The starting design is a 123-residue nanobody (VHH) directed at a bacterial methylated-DNA-[protein]-cysteine S-methyltransferase DNA binding domain-containing protein.

Target sequence: MGLDRAAELMAVCERIPAGRVASYGMVGAEMGVSGLVAGKWLDRWGEQTCWWRVVGAKGYLLVARRDAGLAVVQRSMLEGEGVEFDEMGRVRGEYFVEGL

Starting nanobody: QVQLQESGGGLVQAGDSLRLSCAASGRTSNIDLMGWFRQAPGKEREFVAASGVSTYYADSVKGRFTISRNNAKNTVYLQMNSLKPEDTAVYYCVAVQDRRNPLGRAVGLLFYWGQGTQVTVSS

Structure prediction before any mutation:
Amino acid sequence: MGLDRAAELMAVCERIPAGRVASYGMVGAEMGVSGLVAGKWLDRWGEQTCWWRVVGAKGYLLVARRDAGLAVVQRSMLEGEGVEFDEMGRVRGEYFVEGL
Amino acid sequence: QVQLQESGGGLVQAGDSLRLSCAASGRTSNIDLMGWFRQAPGKEREFVAASGVSTYYADSVKGRFTISRNNAKNTVYLQMNSLKPEDTAVYYCVAVQDRRNPLGRAVGLLFYWGQGTQVTVSS
């Protein structure tokens, strides 16, 4: 059953403050899974989470690989929270939380 | 809880202009982004333009299309100039609303889509 894991995903993502980001690996570690699995769960259950605050460890908006429009939405939401991007479209390192 | 009403599509010649409109009604608070996607027959839906904190454009439309927004009317516009046959598609309005829990914290996004309006550009 995935309901307990979906609720857990929501709770973990809510620990990410507005204006900060976490990597898929950080989310996965809190749930005892890999960043790849966390990413798959965010794809499945993410609409009910603060998913836009989860990015690749190097700051890339990895949802662009699946849907370029979702990457635009993600960037717009993050910019609205004060997050800055470099010229390569990466979230700058100072916006990463130190842990979840 | 948000309804989108699109207008302005039609049949035009290459080089013509067309202006699309989309009005949001209902519970429209916290609509952080409005924009346009399009889908041609046999293709995946693709991003065209969005108005959020900034404006964003797909590379294929930069310099030809202009998005604008009237927040008082909850309405987004897409001015499409120098239309090409490859712009032929159904154009969908999108609105993205942040979802708040009872404590007022954002906890997700809700996507609302219009029914689509056909734009056909003949050569």

All structures here are model-generated, and binding effects are predicted from them rather than measured. Numbering is sequential along each chain, not by an antibody scheme.

The nanobody lies against a helical stretch of the target. Its framework residues F37 and F47 cover target G69, while Y56 in CDR2 hydrogen-bonds to target E79. In CDR3, V96 and F111 meet target V73, and L109 nestles against target W51, W52 and M77. Each mutant is made from the best design so far, called the parent sequence, and compared with it.

## Mutant 1: positions 33 and 108

The mutations are L to R at position 33 in CDR1 and G to T at position 108 in CDR3. L33 grazes target V73 and S76, and G108 skims target E47, Q48, T49 and W52.

The predicted change in binding is a large decrease. No reliable pose emerges. A charge beside valine or crowding at 108 could be responsible.

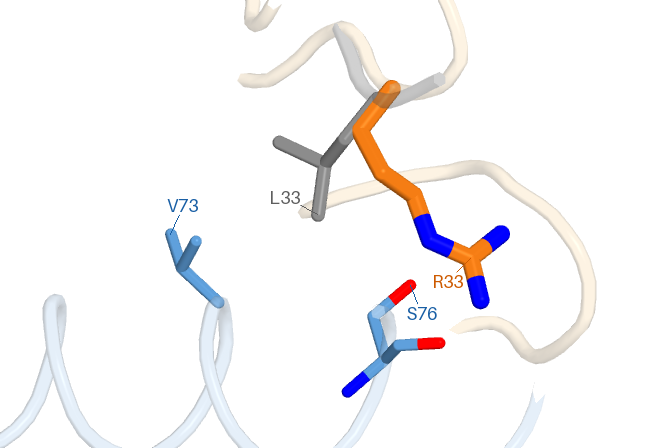
L to R at position 33 is overlaid on the parent's pose, with the old side chain gray, the new orange, and target V73 and S76 blue. Throughout, dashed lines are the polar contacts of just the one model drawn; some don't hold up in repeat predictions, and the text doesn't count them.

## Mutant 2: positions 32 and 96

D to E at position 32 in CDR1 accompanies V to I at position 96. D32 rests on target M77, and V96 on target V73.

For this variant, binding is expected to deteriorate sharply. The model cannot place the binder confidently. Each mutation adds just one carbon, so at least one site may have little spare room.

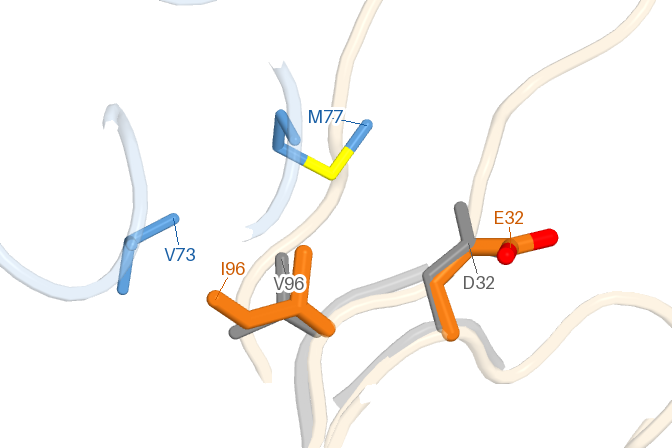
D to E at position 32 and V to I at position 96 are overlaid on the parent's pose near target V73 and M77.

## Mutant 3: position 111

The mutation is F to W at position 111, where the phenyl ring lies against target L70 and V73.

Introduced into the parent sequence, it produces a large predicted loss in binding. The pose becomes uncertain. Tryptophan is still aromatic, which suggests that size and shape matter on this hydrophobic patch.

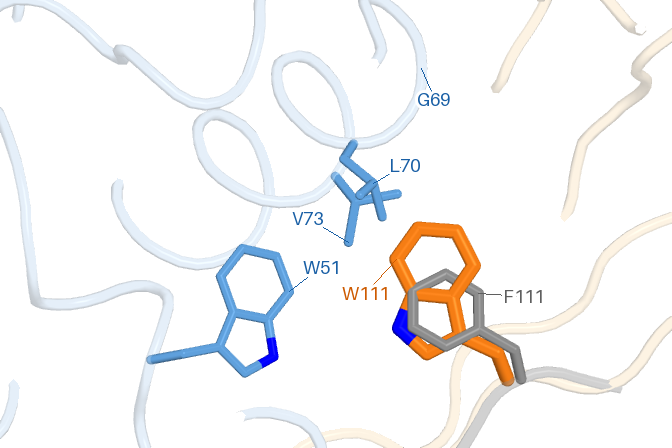
F to W at position 111 is overlaid on the parent's pose beside target W51, G69, L70 and V73.

## Mutant 4: positions 33 and 54

L to F at position 33 comes with S to P at position 54 in CDR2. L33 lightly touches target V73 and S76, and S54 brushes target E79.

The computed effect on binding is a steep decrease. F33 packs more fully against the same neighbours and P54 still brushes target E79, but binder F47 loses target G69. The ring may prop the framework away, or proline may strain CDR2.

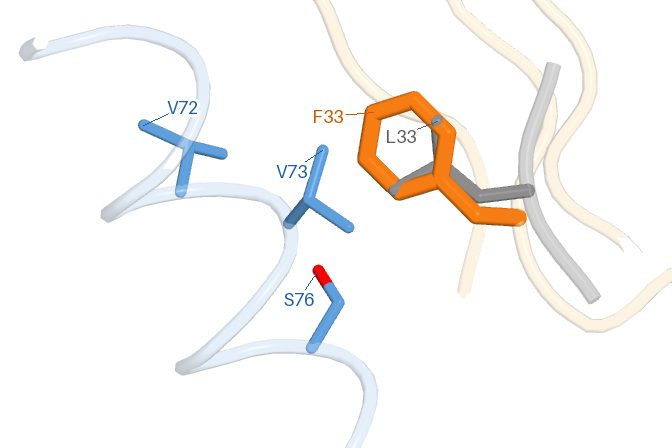
L to F at position 33 appears with target V72, V73 and S76.

## Mutant 5: positions 33 and 99

This mutant combines L to M at position 33 with R to H at position 99 in CDR3. L33 grazes target V73 and S76, and R99 just reaches target Q48.

For this pair, modelled binding deteriorates. The binder sits differently, with M33 against target A68, G69 and V72, and H99 against target M88. These contacts apparently do not make up for the original arrangement.

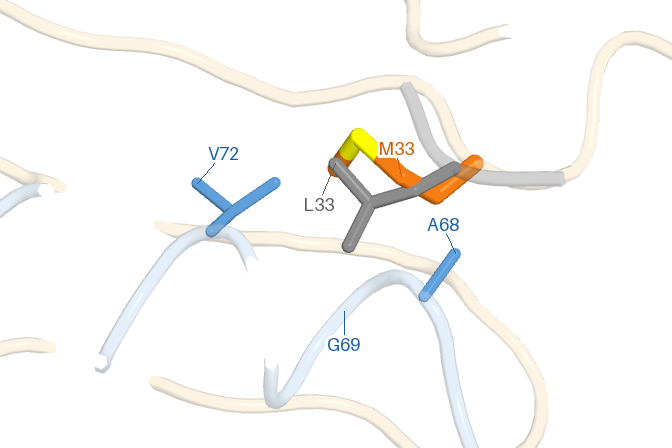
L to M at position 33 appears near target A68, G69 and V72, with the parent overlaid on the mutant's pose.

## Mutant 6: positions 56 and 105

The mutations are Y to Q at position 56 and R to Y at position 105 in CDR3. Y56 covers target V72 and S76 and hydrogen-bonds to E79, while R105 bonds to the backbone of target E14.

Together they produce a large predicted loss in binding. No trustworthy pose remains, perhaps because glutamine lacks the packing ring or tyrosine cannot reproduce arginine's hydrogen bond.

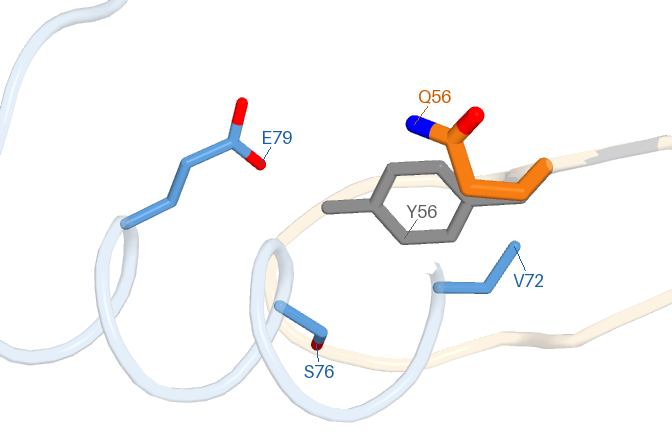
Y to Q at position 56 is overlaid on the parent's pose beside target V72, S76 and E79.

## Mutant 7: positions 108 and 111

G to N at position 108 joins G in place of F at position 111. G108 skims target E47, Q48, T49 and W52, and F111 covers target L70 and V73.

The predicted binding change is a large decrease, with no dependable pose. Removing the ring probably uncovers a hydrophobic patch, though asparagine may also contribute.

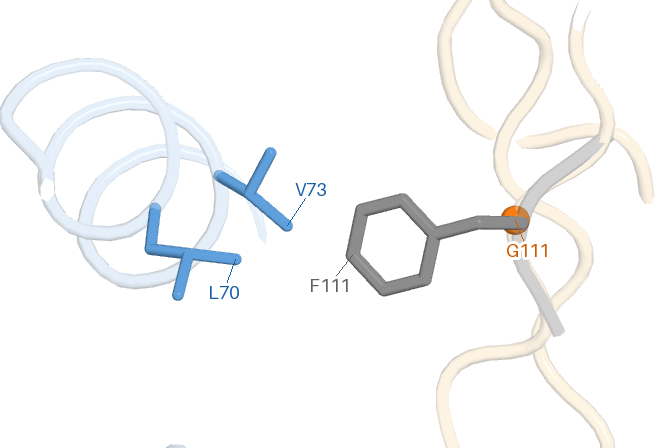
F to G at position 111 is overlaid on the parent's pose with target L70 and V73.

## Mutant 8: position 110

The mutation is L to D at position 110, a CDR3 residue with no consistent target contact.

For this variant, predicted binding persists about unchanged, and the parent sequence stays. D110 also makes no lasting contact, although binder R99 gains a hydrogen bond to target Q48. The charge is probably tolerated because this side chain lies outside the packed interface.

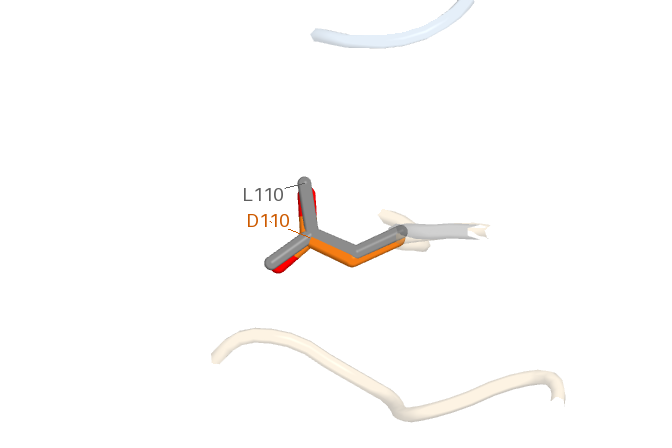
L to D at position 110 is shown with no target residue close enough to draw.

## Mutant 9: positions 106 and 110

Two CDR3 mutations come together: A to S at position 106 and L to H at position 110. A106 rests on target W52, while L110 has no regular target partner.

Introduced into the parent sequence, they produce a predicted gain in binding, and both are carried forward. S106 keeps the same contact, H110 stays free, and binder D98 now packs against target M77. A subtle adjustment of the loop is plausible, but neither mutation can be credited alone.

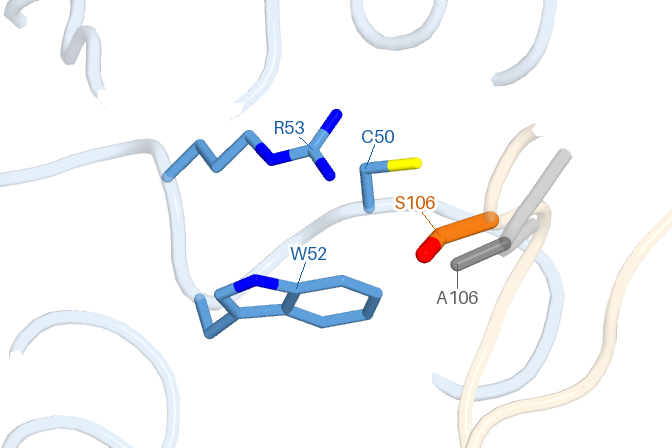
A to S at position 106 appears with target C50, W52 and R53.

## Mutant 10: position 107

The mutation is V to Q at position 107 in CDR3. In the current parent, V107 lightly touches target E14, Q48, T49 and C50.

The computed change in binding is a decrease. Q107 keeps these light contacts except the one with target C50. A compact, branched side chain may fit here better than a flexible polar one.

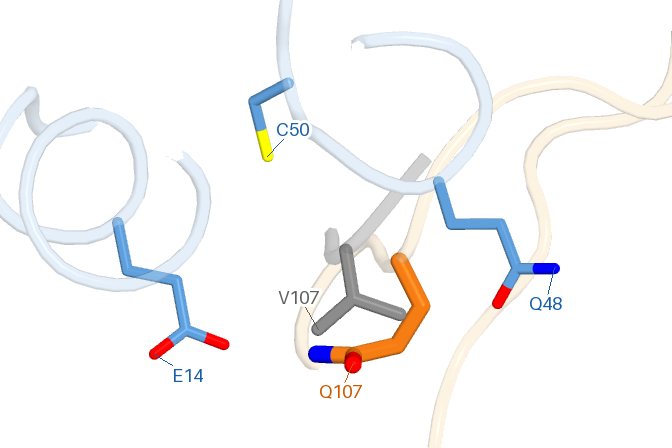
V to Q at position 107 appears beside target E14, Q48 and C50.

## Mutant 11: positions 96 and 99

V to I at position 96 is paired with R to T at position 99. V96 meets target V73, and R99 now hydrogen-bonds to the backbone of target E47.

For this mutant, binding is predicted to deteriorate greatly. I96 retains its contact, but T99 has no stable partner and binder D98 leaves target M77. Threonine is probably too short for arginine's bond, and isoleucine may displace the loop.

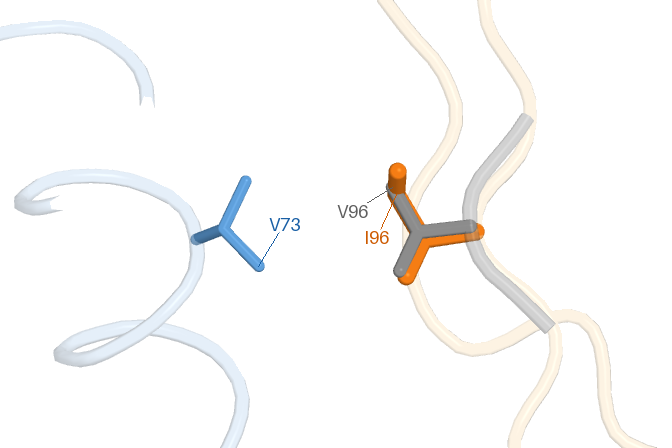
V to I at position 96 is shown with target V73.

## Mutant 12: positions 52 and 108

The mutations are G to S at position 52 in CDR2 and G to N at position 108. Binder G52 grazes target S76, and G108 skims target E47, T49 and W52.

In the parent sequence, they produce a large computed loss in binding. The model finds no convincing placement. Either glycine may allow a close approach or backbone bend that a side chain hinders.

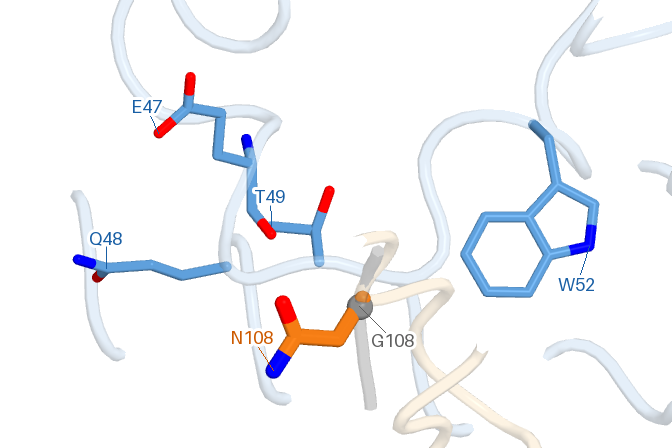
G to N at position 108 is overlaid on the parent's pose near target E47, Q48, T49 and W52.

## Mutant 13: position 98

The mutation is D to S at position 98 in CDR3, where aspartate presses against target M77.

The predicted binding change is an increase, and this mutant becomes the parent sequence. S98 only brushes target M77, while binder F111 gains packing against target W51. A small neutral residue probably avoids the cost of holding a charge against methionine and lets the loop settle.

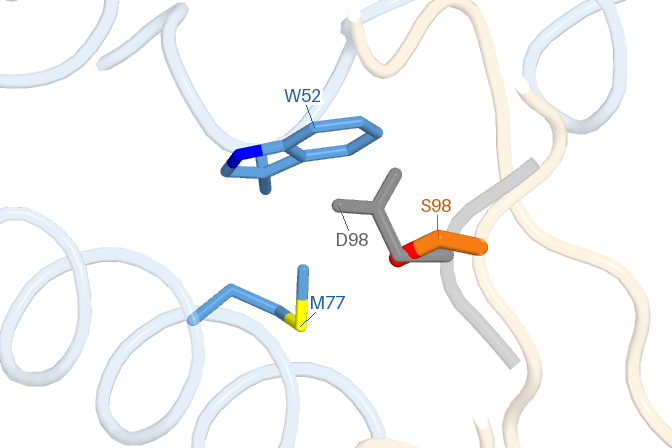
D to S at position 98 appears with target W52 and M77.

## Mutant 14: positions 99 and 109

R to W at position 99 accompanies L to K at position 109. R99 grazes target E47 and Q48. L109 lies against target W51, W52 and M77 and shares a backbone-to-backbone hydrogen bond with target E47.

For this variant, expected binding deteriorates severely, and no pose is reliable. Burying lysine's charge among hydrophobic residues is a likely cause, though the bulk at 99 may matter too.

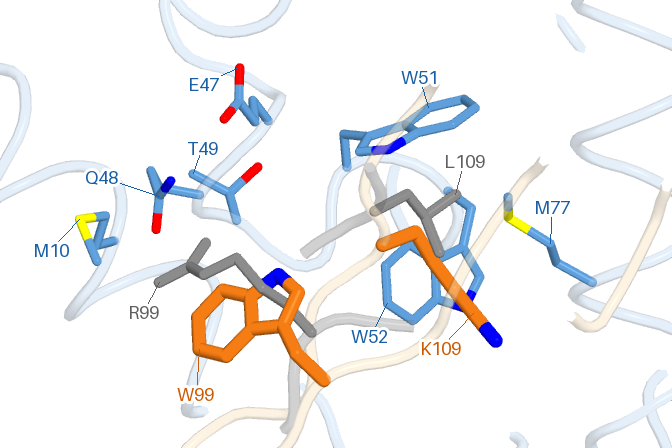
R to W at position 99 and L to K at position 109 appear with target residues including E47, W51, W52 and M77.

## Mutant 15: positions 56 and 108

The mutations are Y to I at position 56 and G to A at position 108. Y56 spans target V72, R75 and S76 and hydrogen-bonds to E79. G108 skims target E47, T49 and W52.

Together they produce a large predicted loss in binding. I56 keeps only target V72, A108 packs against target Q48, and binder S54 gains a hydrogen bond to target E79. The new contacts seemingly cannot replace tyrosine's ring and hydroxyl, though alanine could carry its own cost.

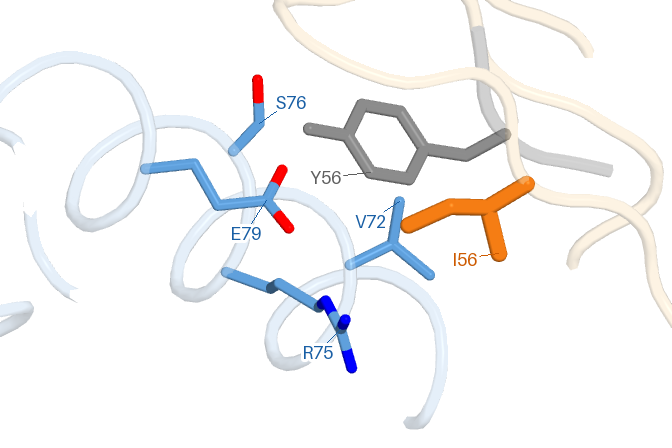
Y to I at position 56 appears with target V72, R75, S76 and E79.

## Mutant 16: positions 29 and 106

S to D at position 29 in CDR1 comes with S to A at position 106, restoring the starting residue there. S29 has no persistent target contact, and S106 rests on target W52.

The modelled change in binding is an increase, and both mutations are kept. D29 makes no lasting contact, A106 still meets target W52, and binder F111 adds target E47. These contacts do not clearly explain the gain, but serine at 106 appears dispensable.

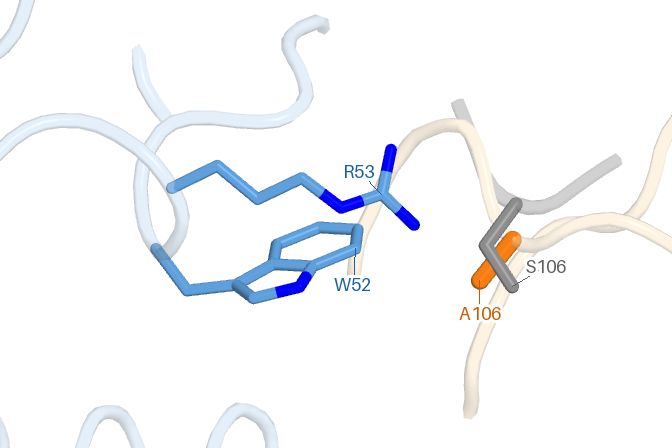
S to A at position 106 appears beside target W52 and R53.

## Mutant 17: position 109

The mutation is L to W at position 109. Leucine nestles against target W51, W52 and M77, with its backbone bonded to that of target E47.

For this variant, binding is predicted to deteriorate sharply. W109 keeps the hydrophobic partners but loses the backbone bond. Binder D32, V107 and F111 also lose target M77, E14 and E47, respectively. The larger ring probably wedges the surfaces apart.

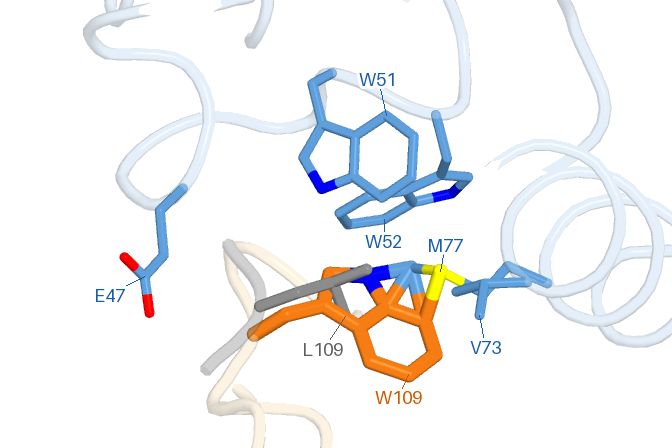
L to W at position 109 appears among target E47, W51, W52, V73 and M77.

## The resulting design and the target's preferences

Mutant 16 is the best design overall, with a confidently modelled interface and far better predicted binding than the start. It carries S to D at position 29, D to S at position 98 and L to H at position 110.

Final sequence: QVQLQESGGGLVQAGDSLRLSCAASGRTDNIDLMGWFRQAPGKEREFVAASGVSTYYADSVKGRFTISRNNAKNTVYLQMNSLKPEDTAVYYCVAVQSRRNPLGRAVGLHFYWGQGTQVTVSS

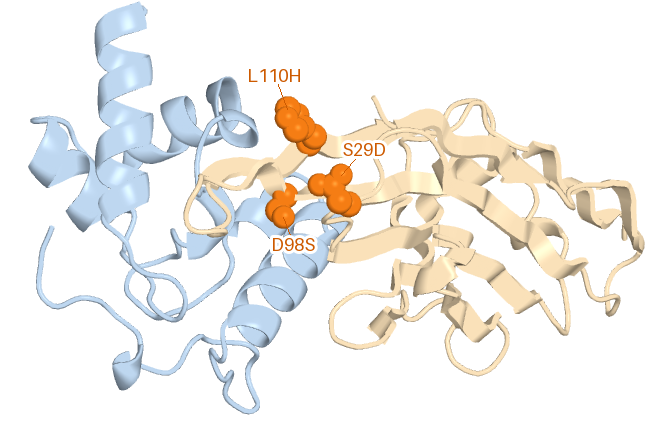
The whole final complex shows the target in pale blue and the binder in pale orange, with side chains that differ from the start as orange spheres.

The predictions favor closely fitted hydrophobic side chains in CDR3: leucine at 109 against target W51, W52 and M77, with its backbone bond to E47 intact, and phenylalanine at 111 against target E47, W51, L70 and V73. Around them, single mutations favor valine over glutamine at 107 and neutral serine over aspartate at 98.

Paired mutations give weaker support for tyrosine at 56, bridging target V72 to E79, and for leucine at 33, valine at 96, arginine at 99 and glycine at 108. Binder D32, F37, F47 and V53 complete the contact surface but are never varied alone. Position 106 accepts small alanine or serine against target W52, and 110 tolerates polar residues.

The clearest thing to avoid is tryptophan at 109 or 111. More tentatively, the predictions disfavor positive charge at 33 or 109, a side chain at 108, and loss of the ring at 56 or 111. They favor preserving the fitted core and adjusting the residues around it.